Nanobody substitutions against a bacterial iron-only hydrogenase system regulator

The starting design is a nanobody (VHH) modelled against a largely helical patch of the regulator, with all three CDRs and part of its framework making contact.

Target sequence: MDLRIAIVGIIVEDIKVSDKVNEVLHEYSQYIEGRMGLPKVDENVNVISIVMKAPQDEISAMTGKIGMIENVNCKAVYSRA

Starting nanobody: QVQLVESGGGSVQAGGSLRLSCAASGSTISIYTVGWYRQAPGKQRELVAAITPYGVPFYADFVKGRFTISRDNAKNTVYLQMNSLKPEDTAVYYCKALLLESPEFGGPNEYWGQGTQVTVSS

Here is the predicted structure of the unmutated complex.
Amino acid sequence: MDLRIAIVGIIVEDIKVSDKVNEVLHEYSQYIEGRMGLPKVDENVNVISIVMKAPQDEISAMTGKIGMIENVNCKAVYSRA
Amino acid sequence: QVQLVESGGGSVQAGGSLRLSCAASGSTISIYTVGWYRQAPGKQRELVAAITPYGVPFYADFVKGRFTISRDNAKNTVYLQMNSLKPEDTAVYYCKALLLESPEFGGPNEYWGQGTQVTVSS
């Protein structure tokens, strides 16, 4: 099983969905190497940056679950190696 | 840049099956995470199922194994197989494509279809 490294950026644009985002992150906590959160970057905007080391399928599943939450923008950037 | 057209909706009896299709044009669907949402009158829109570019599906809890999402990149189409349908599944079903990985990042991240009606009678 090959592990990938990715930076996942998450912008939460409705604080009412923050619990849903955190619930997904908890589900994948075994794969999260580091997390940085900045609350209230703007009036209703929280930003979360995470570093994952995980199989490709797990990274894509987490980012998909988060990105499909309304008012949440989520993008993954993968290491080249 | 991607246009989505849903089809396959209709009326069925409780316990029946339907297969919804989300056909994409204008760009390949292969790089998108694609999801199905539904909205019944007077209710909030809710996620039903989604599938990643790598073929990993995920489902809302209420699906409980009754629905299967799949993708066929050669046909540029995503499917939702709905089995054991119940009257509470009655809704307009919408397809959404979401770009979560982009080597050329810009423009809108999501695209929606027009919806297809599913009606399940008791």

Numbering is sequential along each chain and follows no antibody scheme. All structures and effects described here come from computation, with no experimental measurement.

Binder residues T33, Y37, L47, A50, F58 and L98 surround the target's M68, and Y37 also hydrogen-bonds to its backbone. In CDR2, T52, Y54 and V56 lie against target residues Q56, D57 and S60. CDR3 reaches the target's T63 and the stretch from C74 to Y78, while framework R45 forms a salt bridge with target E70. Each candidate is compared with the parent, meaning the best design so far.

K96G with L100M, both in CDR3, scores far below the starting design. In that parent, K96 grazes target G67 and M68, while L100 rests on target T63 and C74 and makes a backbone hydrogen bond with A76. The candidate has no reliable pose. Glycine and the flexible methionine may both loosen the loop, but their effects cannot be separated.

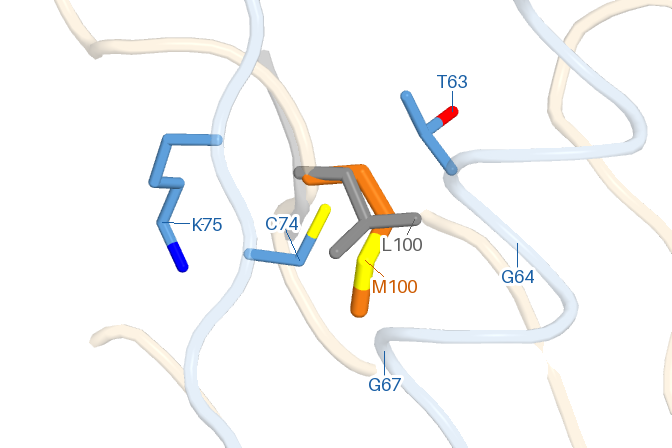
L100M near target T63, C74 and K75, with the old side chain gray, the new one orange and target residues blue. The close-ups each come from a single predicted structure, whose polar contacts are dashed; the description keeps to bonds found in a majority of the models.

The CDR2 pair T52A and V56T is predicted to strengthen binding. Alanine gives up threonine's hydrogen bond to target S60 and only brushes S60 and A61, while binder position 56 moves from target D57 to A61. Binder T33 gains contact with target G64, and binder Y54 with target D57. A smaller residue at 52 may let the loop settle closer to the helix. This candidate becomes the parent.

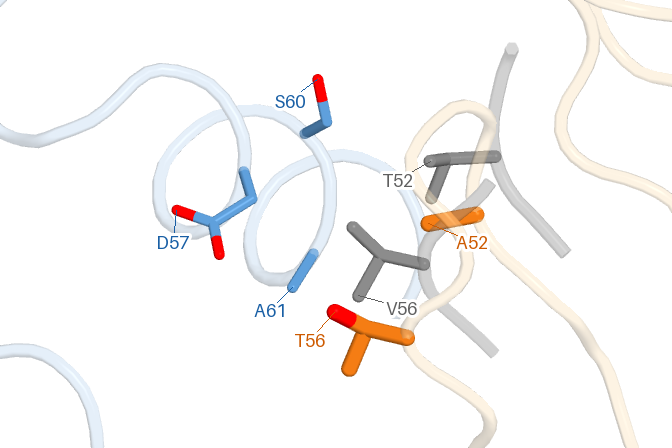
V56T and T52A beside target D57, S60 and A61.

Y54E and F58I, also in CDR2, together score far above the parent, and the pose shifts. Binder F58 lay on target G64, K65 and M68, whereas I58 fits against K20, V24, K65 and I69, where a compact branched side chain plausibly suits the aliphatic surface. Binder E54 loses tyrosine's packing on target Q56 and D57 and sits near the like-charged target E58, so its contacts do not explain the gain.

In the new pose, binder A52 packs against target A61 and K65, T56 leaves A61 and hydrogen-bonds to target Y28 and K65, and L47 gains a backbone hydrogen bond to target E70. Binder L99 and L100 lose their backbone bonds to target K75 and A76. Both substitutions are carried forward, and the credit belongs to the pair.

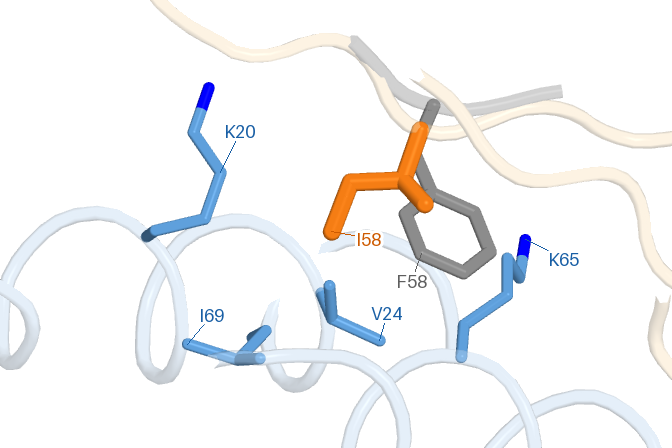
F58I among target K20, V24, K65 and I69, with the old binder laid onto the new pose.

Combining P57K in CDR2 with L98T in CDR3 is predicted to weaken binding greatly. The parent's P57 just reaches target K65, and its L98 covers target G67 and M68. The candidate cannot be placed with confidence, perhaps because lysine brings like charge near K65 or because threonine offers M68 less hydrophobic cover.

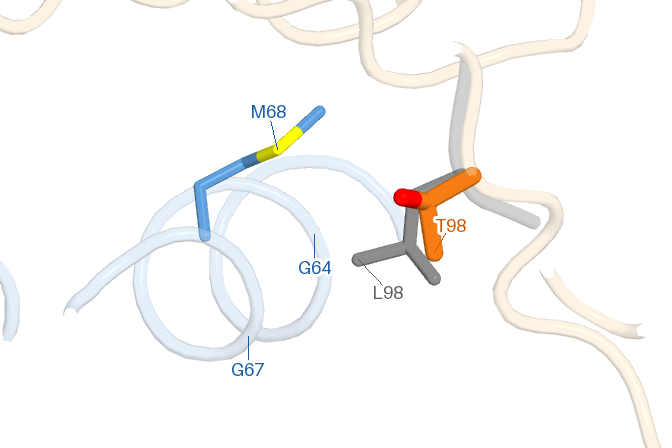
L98T by target G67 and M68, overlaid on the parent's pose.

V34Y in CDR1 plus A50G in CDR2 scores far below the parent. Binder V34 has only marginal contact with target M68, while A50 packs directly against it. No dependable pose emerges. Residue 34 usually points into a nanobody's core, where tyrosine may not fit, and glycine removes a methyl group from beside M68.

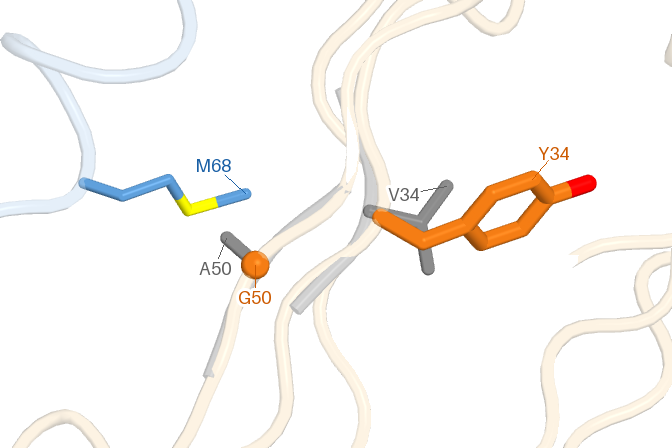
A50G and V34Y around target M68, shown on the parent's pose.

With I58D and L100W, the candidate falls far below the parent. Binder I58 occupies the patch around target V24 and I69, and L100 rests on target T63. The modelled complex becomes uncertain. Aspartate would put charge on a nonpolar surface, and tryptophan may be too bulky beside T63.

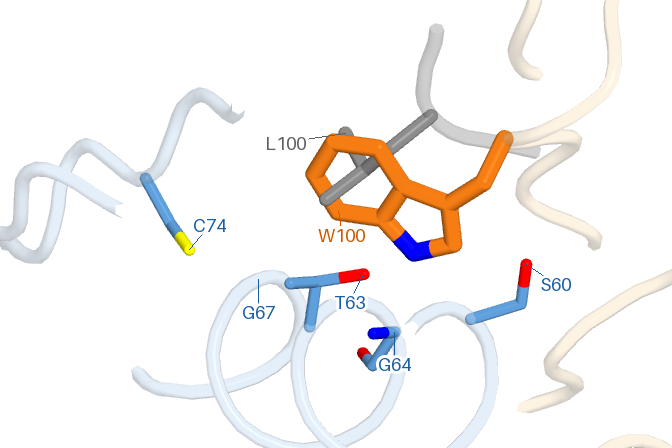
L100W near target S60, T63 and C74, superposed on the parent's pose.

P57D together with L100T is predicted to weaken binding sharply. Aspartate might in principle pair with target K65, which binder P57 skims, but no trustworthy pose results. Losing proline's backbone constraint could be responsible, as could shortening the side chain that meets target T63.

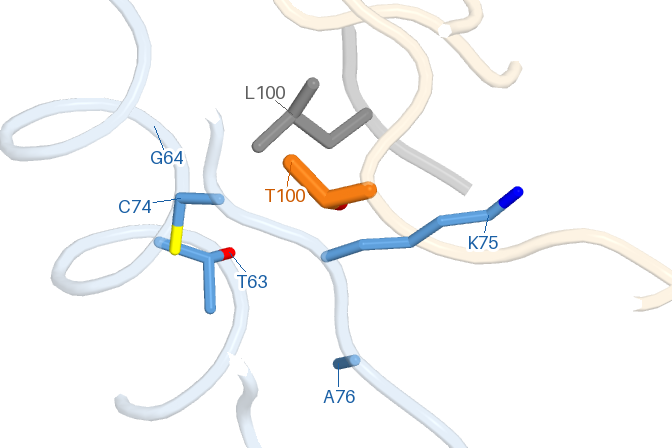
L100T with target T63, C74 and K75.

The candidate carrying T33K in CDR1 and I58F scores far below the parent and has no reliable pose. Binder T33 lies on target G64 and M68, where a long, charged lysine may lack room. Phenylalanine at binder position 58 was accommodated in the starting pose but may suit the shifted one poorly.

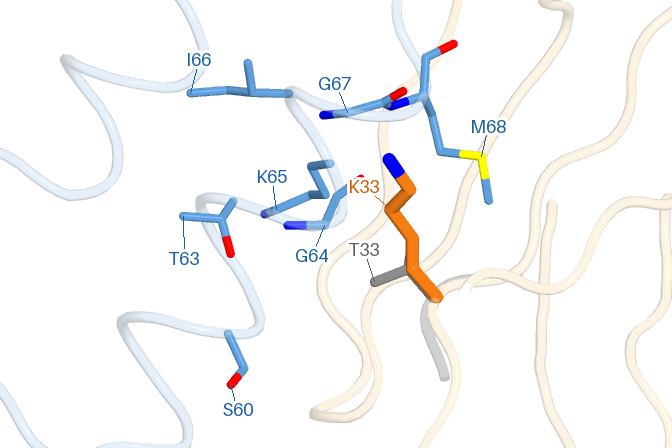
T33K against target G64, K65 and M68, placed on the parent's pose.

For T56K with G106Y in CDR3, the prediction is much weaker binding. The side chain of binder T56 can hydrogen-bond directly to target Y28 and K65; K56 instead packs on target E27 and makes backbone hydrogen bonds with E27 and K65. Binder I58 loses target K20, V24 and I69, and neither residue at binder position 106 holds a steady contact. The new contacts apparently do not repay the lost hydrophobic packing.

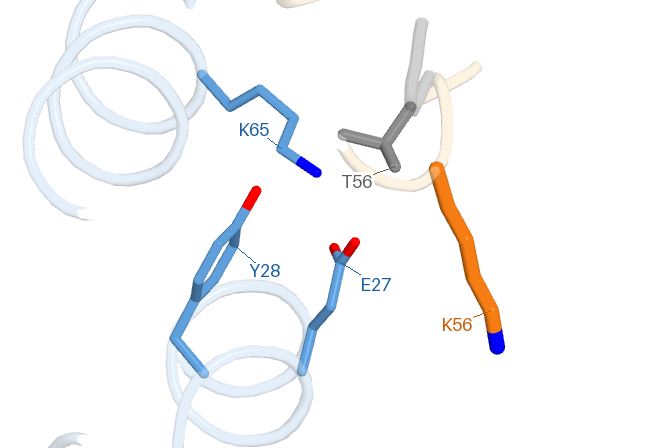
T56K beside target E27, Y28 and K65.

Pairing T56K with I58F also scores far below the parent. This replaces both the binder's hydrogen-bonding partner for target Y28 and K65 and its packing residue for V24 and I69. The binder no longer docks convincingly, possibly because two larger side chains crowd the same region.

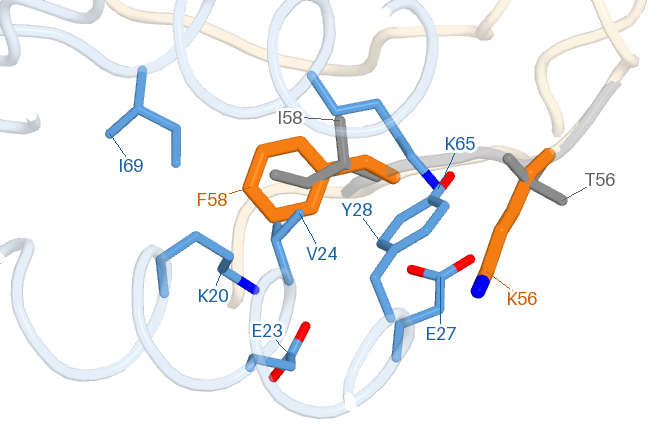
I58F and T56K near target V24, E27, Y28 and K65, laid onto the parent's pose.

T33S with E101Q in CDR3 is predicted to weaken binding by a wide margin. Serine removes a methyl group from the residue facing target G64 and M68, and glutamine removes a charge that lies loosely by target K75 and Y78. The parent's contacts do not readily explain why such mild changes leave no credible pose.

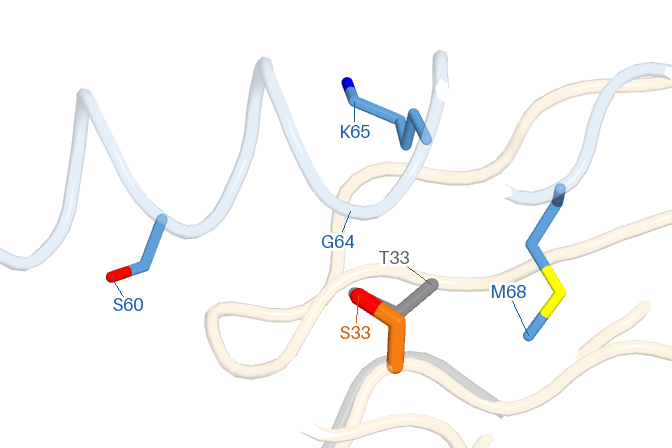
T33S beside target G64 and M68, overlaid on the parent's pose.

The two leucine substitutions A52L and I58L score far below the parent, with no settled pose. Binder A52 sits against target A61 and K65, where extra bulk could push CDR2 away. Leucine at 58 keeps isoleucine's size but branches differently, which may alter the fit to target V24 and I69.

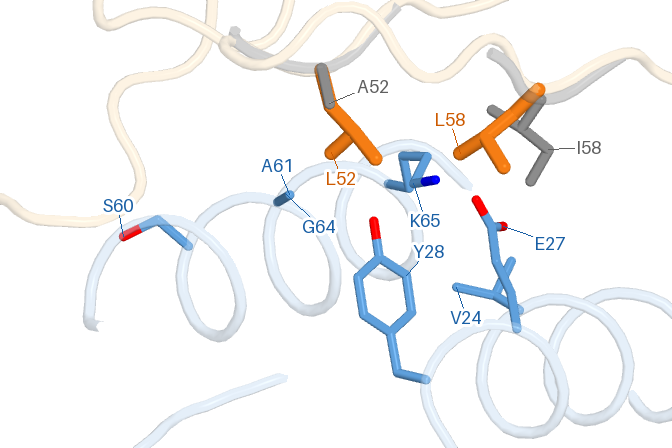
I58L and A52L with target V24, A61 and K65, shown on the parent's pose.

A large drop in predicted binding follows V34I with L100V. Isoleucine enlarges a binder residue that hardly meets target M68, and valine shortens the one resting on target T63. Both remain hydrophobic, yet the pose is unreliable, so shape may matter as well as chemistry.

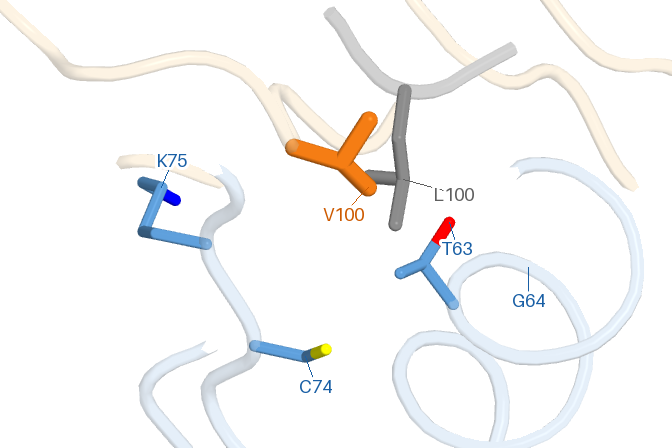
L100V near target T63, G64 and C74.

L100R and P103G, both in CDR3, put the candidate far below the parent. Binder L100 meets target T63, and P103 rests against target R4 and Y78. No clear pose remains. Arginine adds charge at a packing position, while glycine removes both proline's ring and its stiffening of the loop.

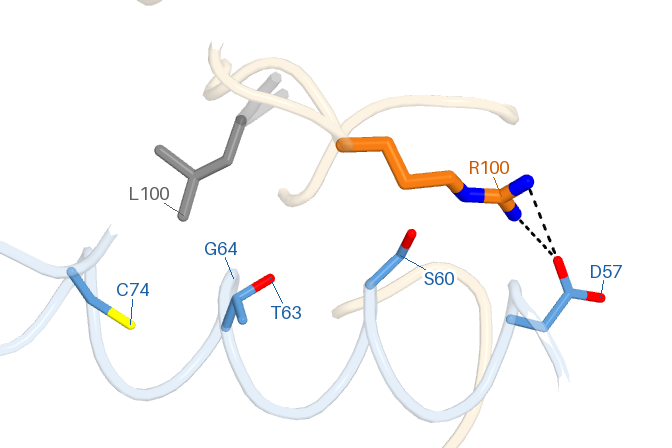
L100R among target D57, S60 and T63.

V34T combined with P103I is predicted to bind much more weakly than the parent. Threonine adds a hydroxyl at a probably buried binder position with little contact to target M68. Isoleucine could still cover target R4 and Y78 but lacks proline's fixed backbone. The pose is too uncertain to show which matters.

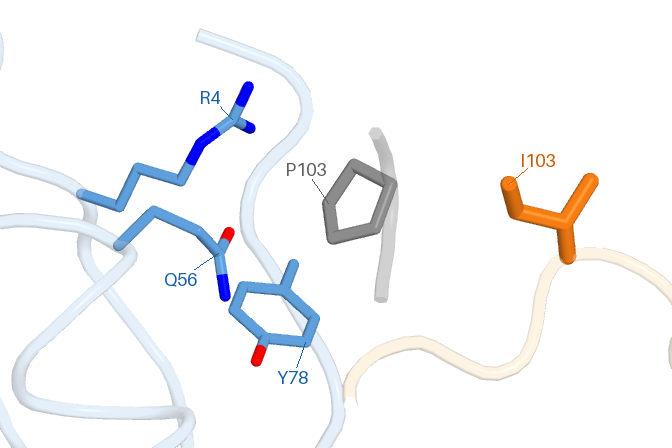
P103I by target R4, Q56 and Y78, superposed on the parent's pose.

T33D plus L98M scores far below the parent and yields no dependable pose. Both original binder residues pack on target M68, with T33 also on G64 and L98 on G67. Burying aspartate there is likely costly, and methionine may not reproduce leucine's fit.

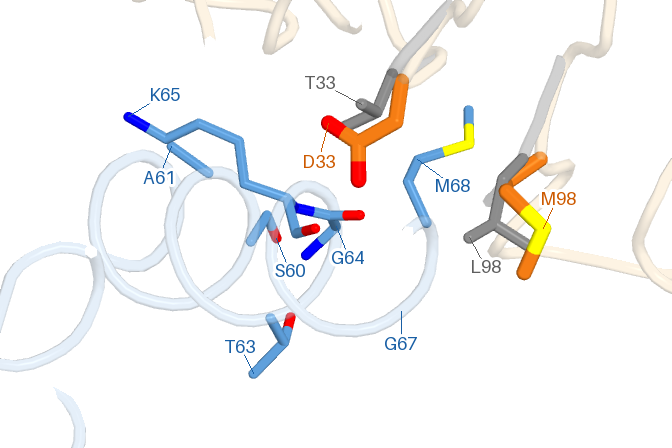
T33D and L98M around target G64, G67 and M68, placed on the parent's pose.

I58V with S102K in CDR3 scores below the parent. Binder V58 keeps target K20, V24 and K65 but, being one carbon smaller, no longer reaches I69. Binder S102 lightly touched target Q56 and Y78, whereas K102 makes no lasting contact, and neighbouring P103 loses target R4. Either set of losses could account for the decline.

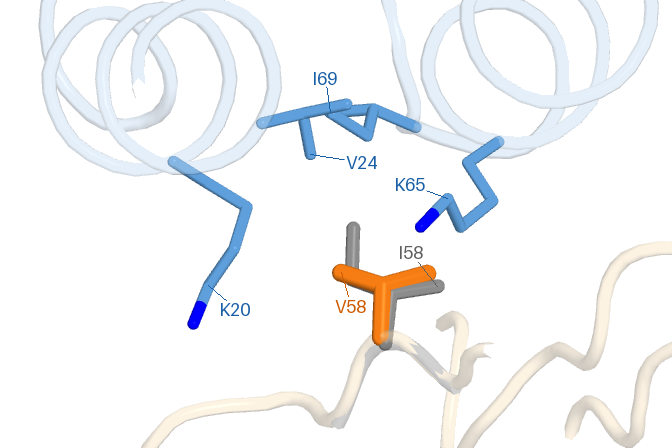
I58V with target K20, V24, K65 and I69.

Introducing T33L and L100D is predicted to weaken binding severely, and the binder's placement becomes doubtful. Leucine may be too large for the space binder T33 fills over target G64 and M68, while aspartate replaces a nonpolar contact with target T63 by a charge.

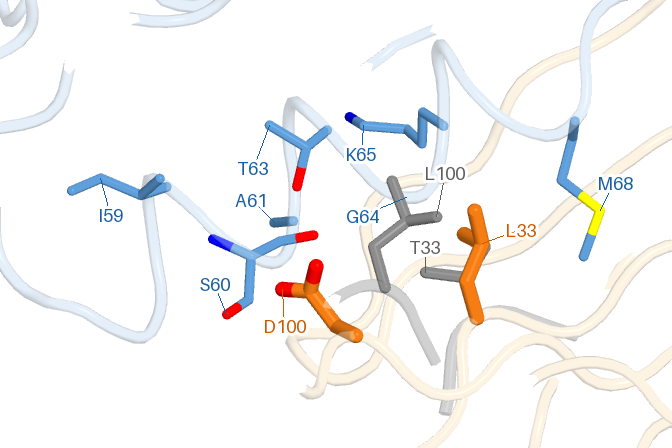
T33L and L100D near target T63, G64 and M68, laid onto the parent's pose.

G35D in CDR1 with L100Q scores far below the parent. Binder G35 sits at the edge of target M68, where any side chain might crowd the site, and glutamine makes the binder's contact with target T63 polar. No reliable pose is available to confirm either explanation.

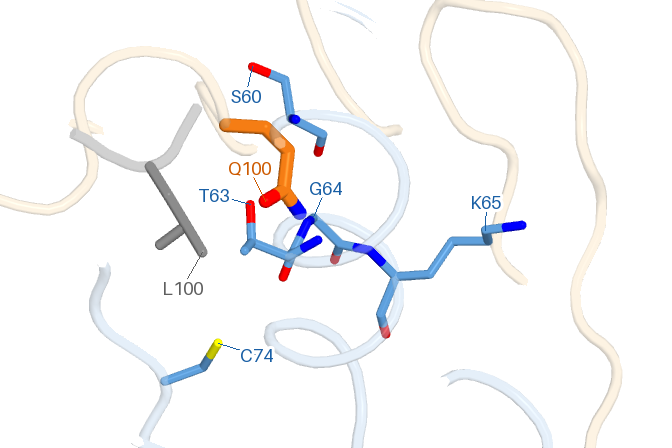
L100Q beside target T63, G64 and C74, overlaid on the parent's pose.

The best design overall carries T52A, Y54E, V56T and F58I, all in CDR2. It scores far above the starting design, and its interface is predicted with confidence.

Final nanobody: QVQLVESGGGSVQAGGSLRLSCAASGSTISIYTVGWYRQAPGKQRELVAAIAPEGTPIYADFVKGRFTISRDNAKNTVYLQMNSLKPEDTAVYYCKALLLESPEFGGPNEYWGQGTQVTVSS

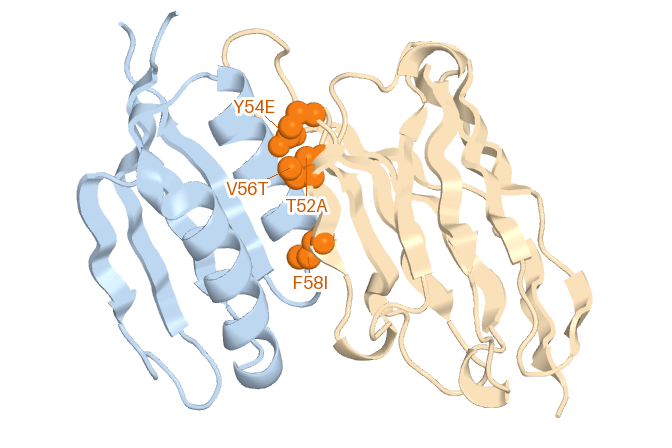
The whole final complex, with the target pale blue, the binder pale orange and side chains that differ from the start as orange spheres.

The predictions favor a close, mostly nonpolar enclosure of target M68 by binder T33, Y37, L47, A50, K96 and L98. In CDR2 they favor a small residue at 52 against target A61 and K65, threonine at 56 to hydrogen-bond with target Y28 and K65, and isoleucine at 58 on target K20, V24, K65 and I69. Binder Y59 and D61 further hold target K20 through a backbone hydrogen bond and a salt bridge. In CDR3, they favor keeping L100 on target T63 and P103 on target R4 and Y78. Binder E54 is retained, but its own value is unclear given the nearby target E58.

The predictions argue against added bulk or charge around target M68, larger residues at binder positions 52 and 56, and replacing binder T33, I58 or L100, even with similar side chains. Because every candidate changes two residues, these preferences are inferences from pairs.